The binder covered a surface of the target made largely of loops, with a short strand and parts of helices alongside, where nonpolar side chains and a histidine lay among several arginines. The target was a DJ-1/PfpI domain-containing protein from Gallibacterium, and the binder was a 94-residue minibinder that met it with two helices. All structures and outcomes were computed rather than measured, with effects on binding inferred from models of the complex.

Target sequence: MTQKIALLLAQGFEDAEALVPNDLFRRVGLHTDLISIDNTEIVSSSHNVKVVVDRLLNQTDLNDYDLIMLPGGAIDPKKYEVLVDTYQQFIQQQKWIASICAAPTVLAKAGLLEGKNAVCYPSMRAALIDNNVNYRHLATVIDAPFITGRGPGAAFDFGLAIVAQLLGIDVAEQLKQQLYY

Starting binder: LGKEKKTATLSLNGKSFEVSTTNVNFQEDFDPEDQYEAVLFYLKDVLQRQFGVTNYNVLFKLDDKLMDDYDPDYTFEDVVDRFEYFAKEVLAEQ

Predicted structure:
């Protein structure tokens, strides 16, 4: 039950997409590390919230984690692109990759979502469709080993979907109750 | 679709729920097909939250049928009726 989540933070991350799932994960006892891709101890959100991270990427073995989570925001996509080998290792090991908003487009452009059902920020859907992804008009989409989210309005649904996959539907439903969802 | 305030009733498994265009997130630059997709997003959200239909195989099949059924002349009430028809059809196949 001590599954570990690597929640990746880059400068410009979307506040709701990162912090809402982090809140949910910690409420249910999932071990969650906020990991700075920029290797800075402080990462600023796209709305000027400064977060002190738990770990720096260059001091972290991502293979120690069971799920990698990629928030969206005003993030340089190259920061996610350099981790393609890690994403492929997670896929090979049947570990989870969760991405939301703009972040699924990075996976799609890398060819990792080909033939999968997924969602992203709606105005960017061409990036999925053009890379042979079955785009879905849903708040969240689960197509193992991927969990995708539409955007900041789906942040709660996205975090709950991850909780449901890692800890089961009953835990996610109890959490909804606690949140007055 | 997005120009008028409309309501309809979605009924499934003996349960009914009022749906309204006022709850659909229409953006100003939406063409008619974008408006249709926005209505479908809303109705699928209602299906999940109010009717407890959360199985992704069901949702994907439903989505495929509804996107194939698009007609720019559908009223909101037509879309809800077609949504209900296909939701019942897909669930019966399970």
């Amino acid at each position: 039950m001590t599954q570990k989540i690597a929640l990746l933070l880059a400068q410009g991350f979307e506040d709701a997409e990162a912090l809402v799932p982090n809140d949910l994960f910690r409420r249910v006892g999932l071990h969650t590390d906020l990991i700075s891709i920029d290797n800075t101890e402080i990462v600023s959100s796209s709305h000027n919230v400064k977060v002190v991270v738990d770990r720096l990427l260059n001091q972290t073995d991502l293979n120690d984690y069971d799920l990698i989570m990629l928030p969206g925001g005003a993030i340089d996509p190259k920061k996610y692109e350099v981790l393609v080998d890690t994403y492929q290792q997670f896929i090979q090991q049947q570990k989870w990759i969760a991405s939301i908003c703009a972040a699924p487009t990075v996976l799609a452009k890398a060819g990792l979502l080909e033939g999968k059902n997924a969602v992203c920020y709606p105005s960017m859907r061409a990036a999925l469709i053009d890379n042979n992804v079955n785009y879905r008009h849903l708040a969240t989409v689960i197509d193992a080993p991927f969990i995708t989210g539409r955007g900041p309005g789906a942040a709660f649904d996205f975090g709950l979907a991850i909780v449901a996959q890692l800890l089961g539907i009953d835990v996610a439903e109890q959490l909804k109750q606690q949140l007055y969802y | 679709l997005g120009k008028e305030k409309k309501t309809a009733t979605l009924s499934l498994n003996g349960k009914s729920f009022e749906v309204s265009t006022t709850n659909v997130n229409f953006q100003e630059d939406f063409d008619p097909e974008d408006q249709y997709e926005a209505v479908l997003f809303y109705l699928k959200d209602v299906l999940q939250r109010q009717f407890g239909v959360t199985n992704y195989n069901v949702l994907f099949k439903l989505d495929d049928k509804l996107m194939d059924d698009y007609d720019p002349d559908y009223t909101f009430e037509d879309v809800v009726d077609r949504f209900e028809y296909f939701a019942k059809e897909v669930l019966a196949e399970q």

Initially, the binder's first helix presented Asp34, Glu37, Phe41, Lys44 and Arg49, and its second presented Tyr56, Leu59, Phe60, Asp63 and Asp64. Each trial edited the best binder so far, called the incumbent, and was compared with it.

Trial 1 combined Asp34Glu with Val39Ala, and predicted affinity rose. Either acid at binder position 34 formed a salt bridge with target Arg125, while position 39 made no persistent contact before or after. The longer glutamate may have reached the arginine more easily, but the two effects could not be separated. Both edits were carried forward.

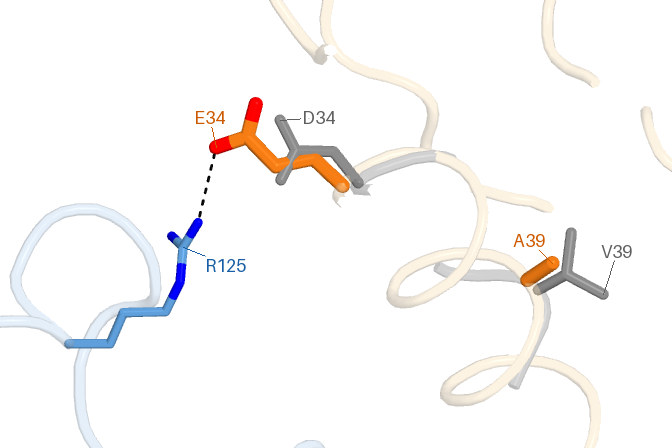
Asp34Glu and Val39Ala with target Arg125, showing old side chains in gray, new ones in orange and target residues in blue. Throughout, dashed lines are the polar contacts of just the one model drawn; the text follows the consensus of the predictions, so the two can differ.

Trial 2 introduced Phe41Tyr and Phe60Tyr; predicted affinity fell. Binder Tyr41 kept the contacts of its predecessor, and Tyr60 added packing against target Leu138 and hydrogen bonds to Arg136 and Ile142. However, binder Tyr56 lost its packing against target Thr140 and its bond to that residue's backbone. The new interactions may not have repaid this disturbance or the cost of burying hydroxyl groups.

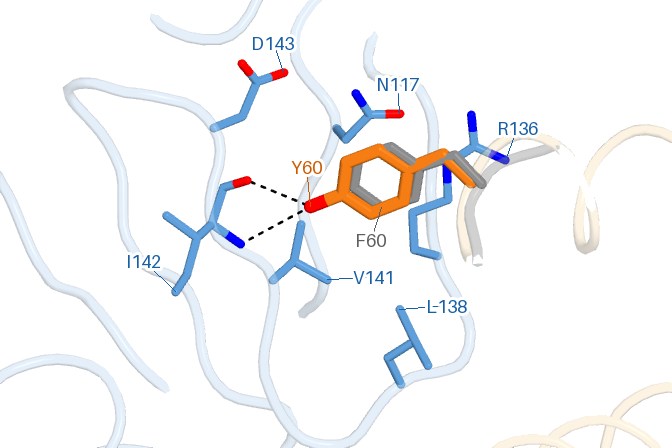
Phe60Tyr among target Asn117, Arg136, Leu138, Val141 and Ile142.

With Tyr56Leu and Phe60Trp, in trial 3, predicted affinity fell sharply. Binder Tyr56 had lain against target Leu138, Thr140, Val141 and Ile142 and hydrogen-bonded to Thr140, while binder Phe60 had touched target Asn117, Arg136 and Val141. The variant could not be placed reliably. Loss of the tyrosine's ring and hydroxyl, or crowding by tryptophan, may have been responsible.

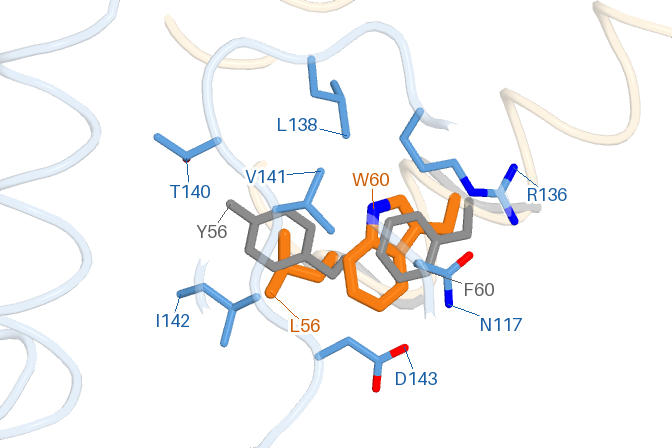
Tyr56Leu and Phe60Trp laid onto the incumbent's pose, with target Arg136, Leu138, Thr140, Val141 and Ile142.

Trial 4, Glu37Leu, left predicted affinity essentially unchanged. Leucine rested against target His137 as glutamate had, suggesting that the glutamate's charge contributed little there. The incumbent was retained.

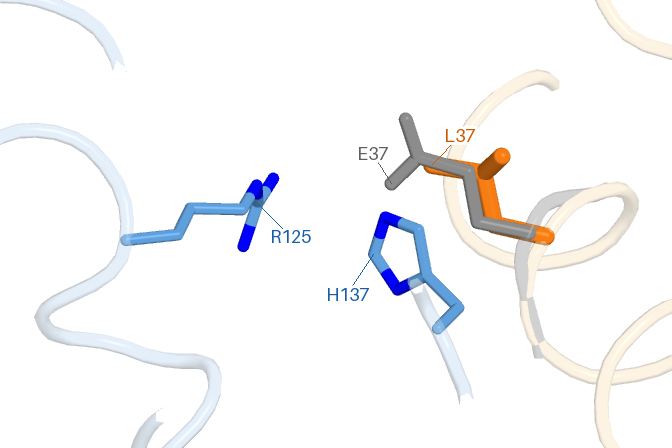
Glu37Leu with target Arg125 and His137.

When Glu37Gln was paired with Phe60Ile in trial 5, predicted affinity fell. Glutamine preserved the contact with target His137, whereas isoleucine kept target Asn117 and Arg136 but no longer reached Val141. Since position 37 had tolerated leucine, removal of the aromatic ring was the likelier cause, although it was not tested alone.

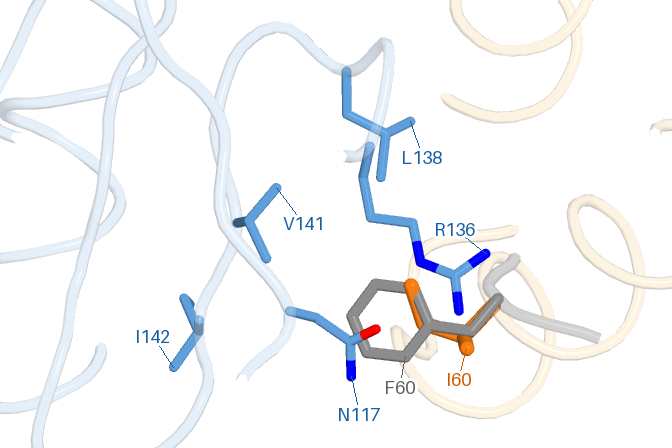
Phe60Ile beside target Asn117, Arg136 and Val141.

Trial 6 joined the reversion Glu34Asp to Phe41Met, and predicted affinity fell steeply. The salt bridge to target Arg125 disappeared. Binder Phe41 had spanned target His137, Leu138, Ala139 and Arg150, but methionine touched only Arg150, suggesting that a flexible chain was a poor substitute for a broad ring. Binder Asp45 gained a salt bridge to that arginine, while binder Arg49 approached its like charge and lost a hydrogen bond to target Tyr181.

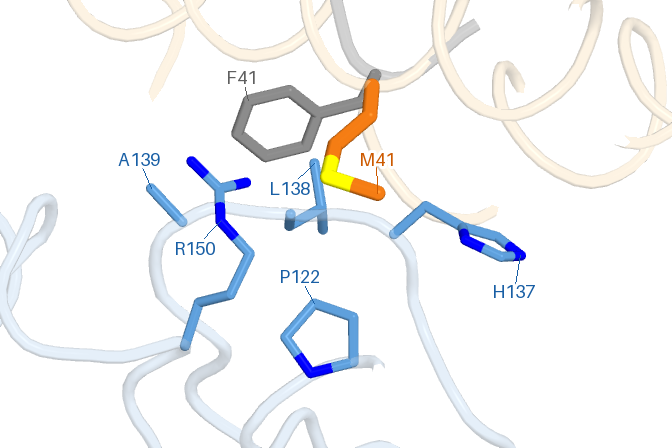
Phe41Met with target His137, Leu138, Ala139 and Arg150.

In trial 7, Lys6Ala and Glu37Asp together raised predicted affinity. Binder position 6, in a loop, had no lasting target contact in either form. Binder Asp37 stayed against target His137 and added a hydrogen bond to it, perhaps because the shorter chain positioned its carboxylate better. That bond was a plausible source of the gain, though a contribution from Ala6 could not be excluded. Both edits entered the incumbent.

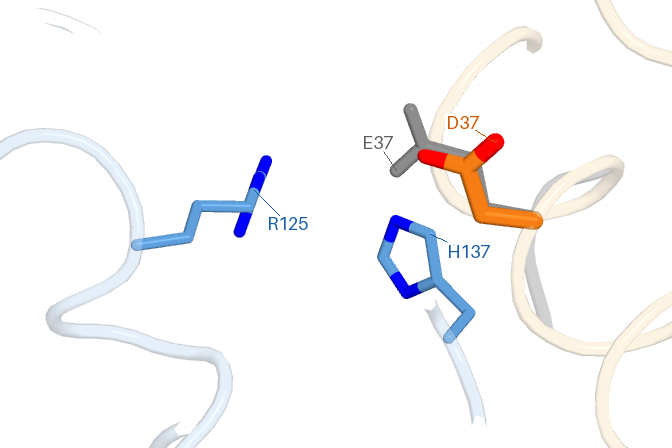
Glu37Asp with target Arg125 and His137.

Trial 8 tested Asp37Tyr with Phe60Trp, giving a large fall in predicted affinity. No dependable binding arrangement emerged, so the new contacts were unknown. The edits removed the carboxylate bonded to target His137 and enlarged the ring beside target Arg136. As in trial 3, tryptophan may have been too bulky, but again it had a partner edit.

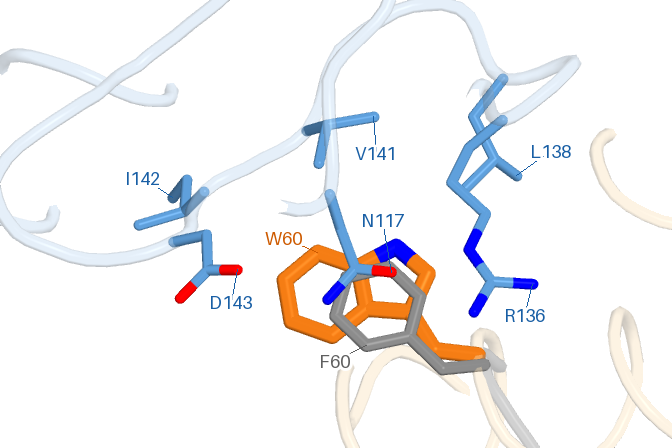
Phe60Trp superimposed on the incumbent's pose, with target Asn117, Arg136 and Val141.

Arg49Tyr and Phe60Arg followed in trial 9, and predicted affinity fell far below the incumbent's. Binder Arg49 had formed a salt bridge with target Asp157 and a hydrogen bond with target Tyr181. Tyrosine could not supply that charge, and arginine at position 60 may have been repelled by target Arg136. Both explanations were tentative because the variant's placement was uncertain.

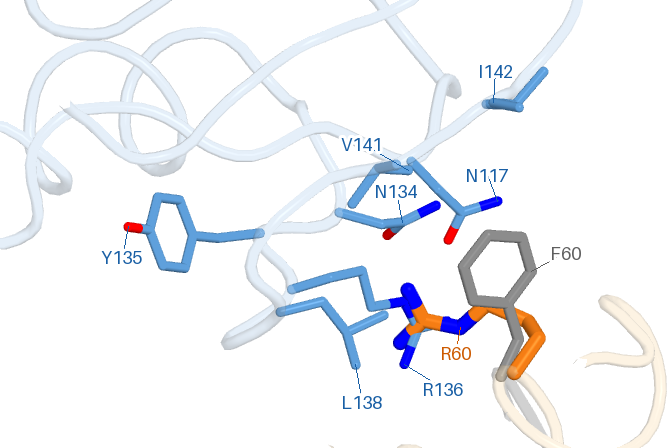
Phe60Arg overlaid on the incumbent's pose, with target Asn117, Arg136 and Val141.

Trial 10 made Arg49Leu alone, and predicted affinity fell. Leucine engaged neither target Asp157 nor Tyr181. Other contacts along the helix shifted, including loss of the salt bridge from binder Glu34 to target Arg125. This single edit supported the inference that position 49 benefited from a long, positively charged side chain.

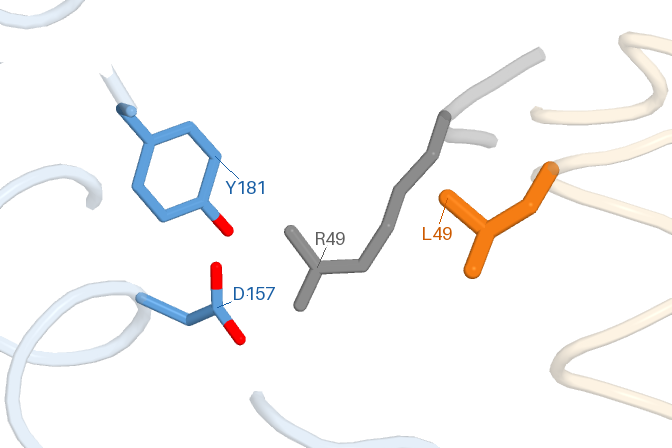
Arg49Leu with target Asp157 and Tyr181.

Trial 11 made Lys44Phe alone, and predicted affinity rose. Lysine had touched target Leu138 and hydrogen-bonded to the backbone of His137; phenylalanine gave up the bond and lay against both residues. Binder Leu40 now met target His137, and binder Phe41 gained target Val119 and Pro122 while releasing Ala139. Broader nonpolar packing apparently outweighed the losses, which included the salt bridge of binder Glu34 and the packing of binder Asp37 against the histidine. The edit was kept.

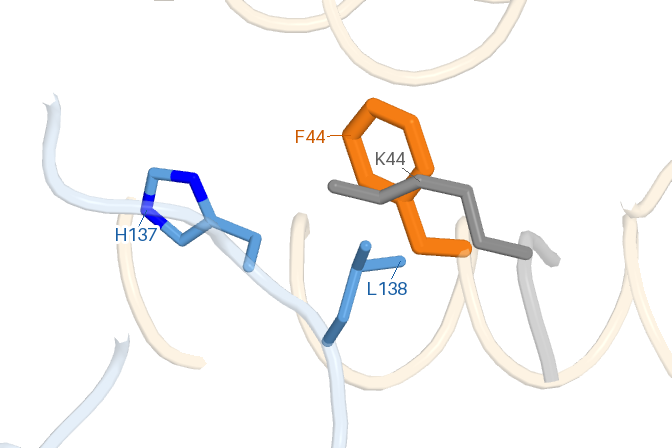
Lys44Phe beside target His137 and Leu138.

After Ala39Ile and Asn55Asp in trial 12, predicted affinity stayed about level. Neither binder position, one in the first helix and one in a loop, consistently touched the target before or after. The edits were not adopted.

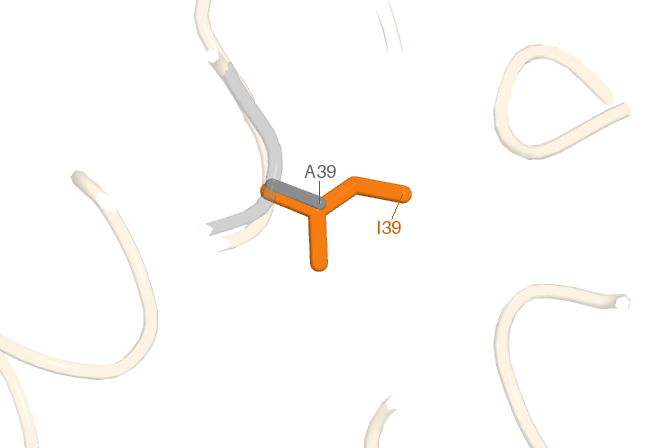
Ala39Ile, with no target residue near enough to be drawn.

Trial 13 combined Leu40Phe and Leu59Ile, and predicted affinity fell greatly. Binder Leu40 had contacted target His137, and binder Leu59 had contacted target Leu138. A larger ring or a beta-branched helical residue might have upset this packing, but the modelled complex was too uncertain to show which.

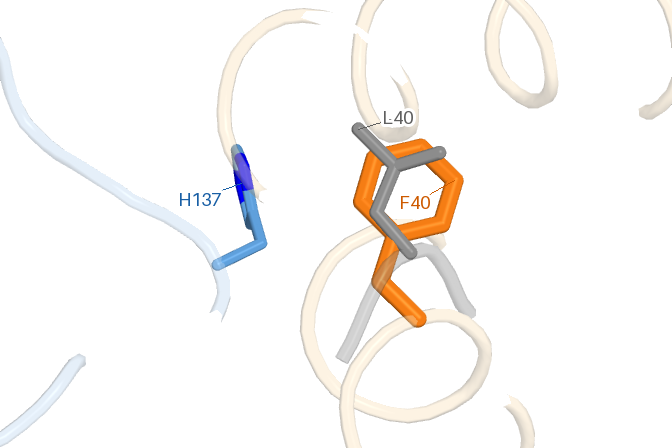
Leu40Phe laid onto the incumbent's pose, with target His137.

Phe41Gln and Phe60Thr, in trial 14, produced a steep fall in predicted affinity. Binder Phe41 had covered target Val119, Pro122, Tyr135, His137, Leu138 and Arg150, of which glutamine retained only Arg150. Threonine kept only target Arg136, and binder Tyr56 lost its hydrogen bond to the backbone of target Ile142. New salt bridges from binder Asp37 and Asp45 to target Arg125 and Arg150, respectively, seemingly could not replace the two rings.

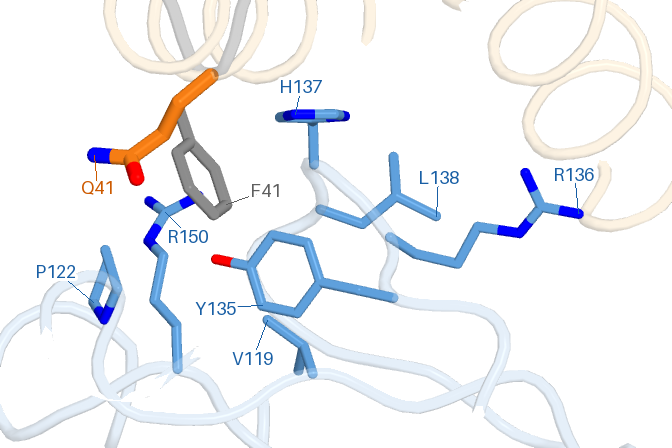
Phe41Gln among target Val119, Pro122, Tyr135, His137, Leu138 and Arg150.

Trial 15 introduced Phe44Tyr and Phe60Asp; predicted affinity fell sharply. Tyrosine preserved the packing against target His137 and Leu138. Aspartate gained a hydrogen bond to target Asn117 and a salt bridge to Arg136 but lost Val141, and binder Tyr56 again lost its bond to target Ile142. These changes pointed to position 60, where charge pairing seemed unable to replace aromatic packing, although neither edit was isolated.

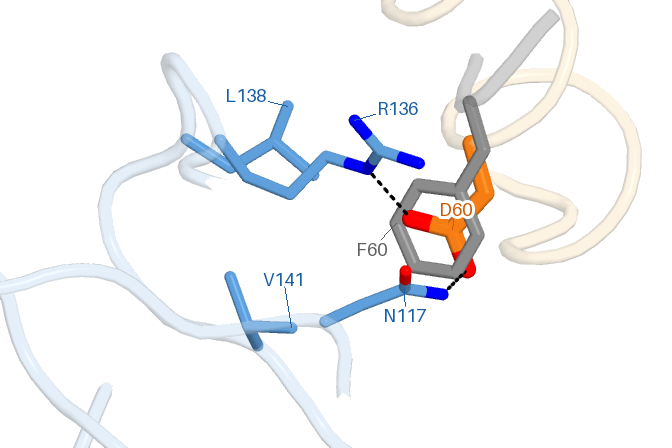
Phe60Asp with target Asn117, Arg136, Leu138 and Val141.

The best design overall came from trial 11 and carried Lys6Ala, Asp34Glu, Glu37Asp, Val39Ala and Lys44Phe. Its predicted affinity was far above that of the start, and its interface was modelled with confidence.

Final binder: LGKEKATATLSLNGKSFEVSTTNVNFQEDFDPEEQYDAALFYLFDVLQRQFGVTNYNVLFKLDDKLMDDYDPDYTFEDVVDRFEYFAKEVLAEQ

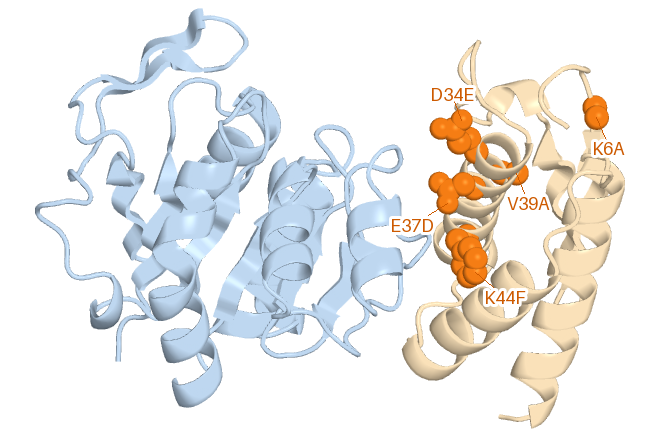
The whole final complex, with the target in pale blue, the binder in pale orange and side chains that differ from the start as orange spheres.

The predictions favored a binder that surrounded target His137 and Leu138 with nonpolar side chains: Leu40, Phe41, Phe44, Leu59 and Met67. Among these, Phe44 had the most direct support. Beside them, binder Tyr56 and Phe60 laid aromatic rings against the target strand at Val141. Polar interactions completed the interface, with the short binder Asp37 bonded to target His137, binder Arg49 reaching target Asp157 and Tyr181, and the unedited binder Asp63 and Asp64 paired with target Arg136.

The predictions disfavored removing the charge at binder position 49. They also disfavored every variant that replaced binder Phe41 or Phe60, whether with a larger, smaller or more polar residue, and those that altered Leu40, Tyr56 or Leu59, although all of these edits came in pairs. On this surface, added hydrogen bonds and salt bridges did not appear to compensate for lost aromatic packing.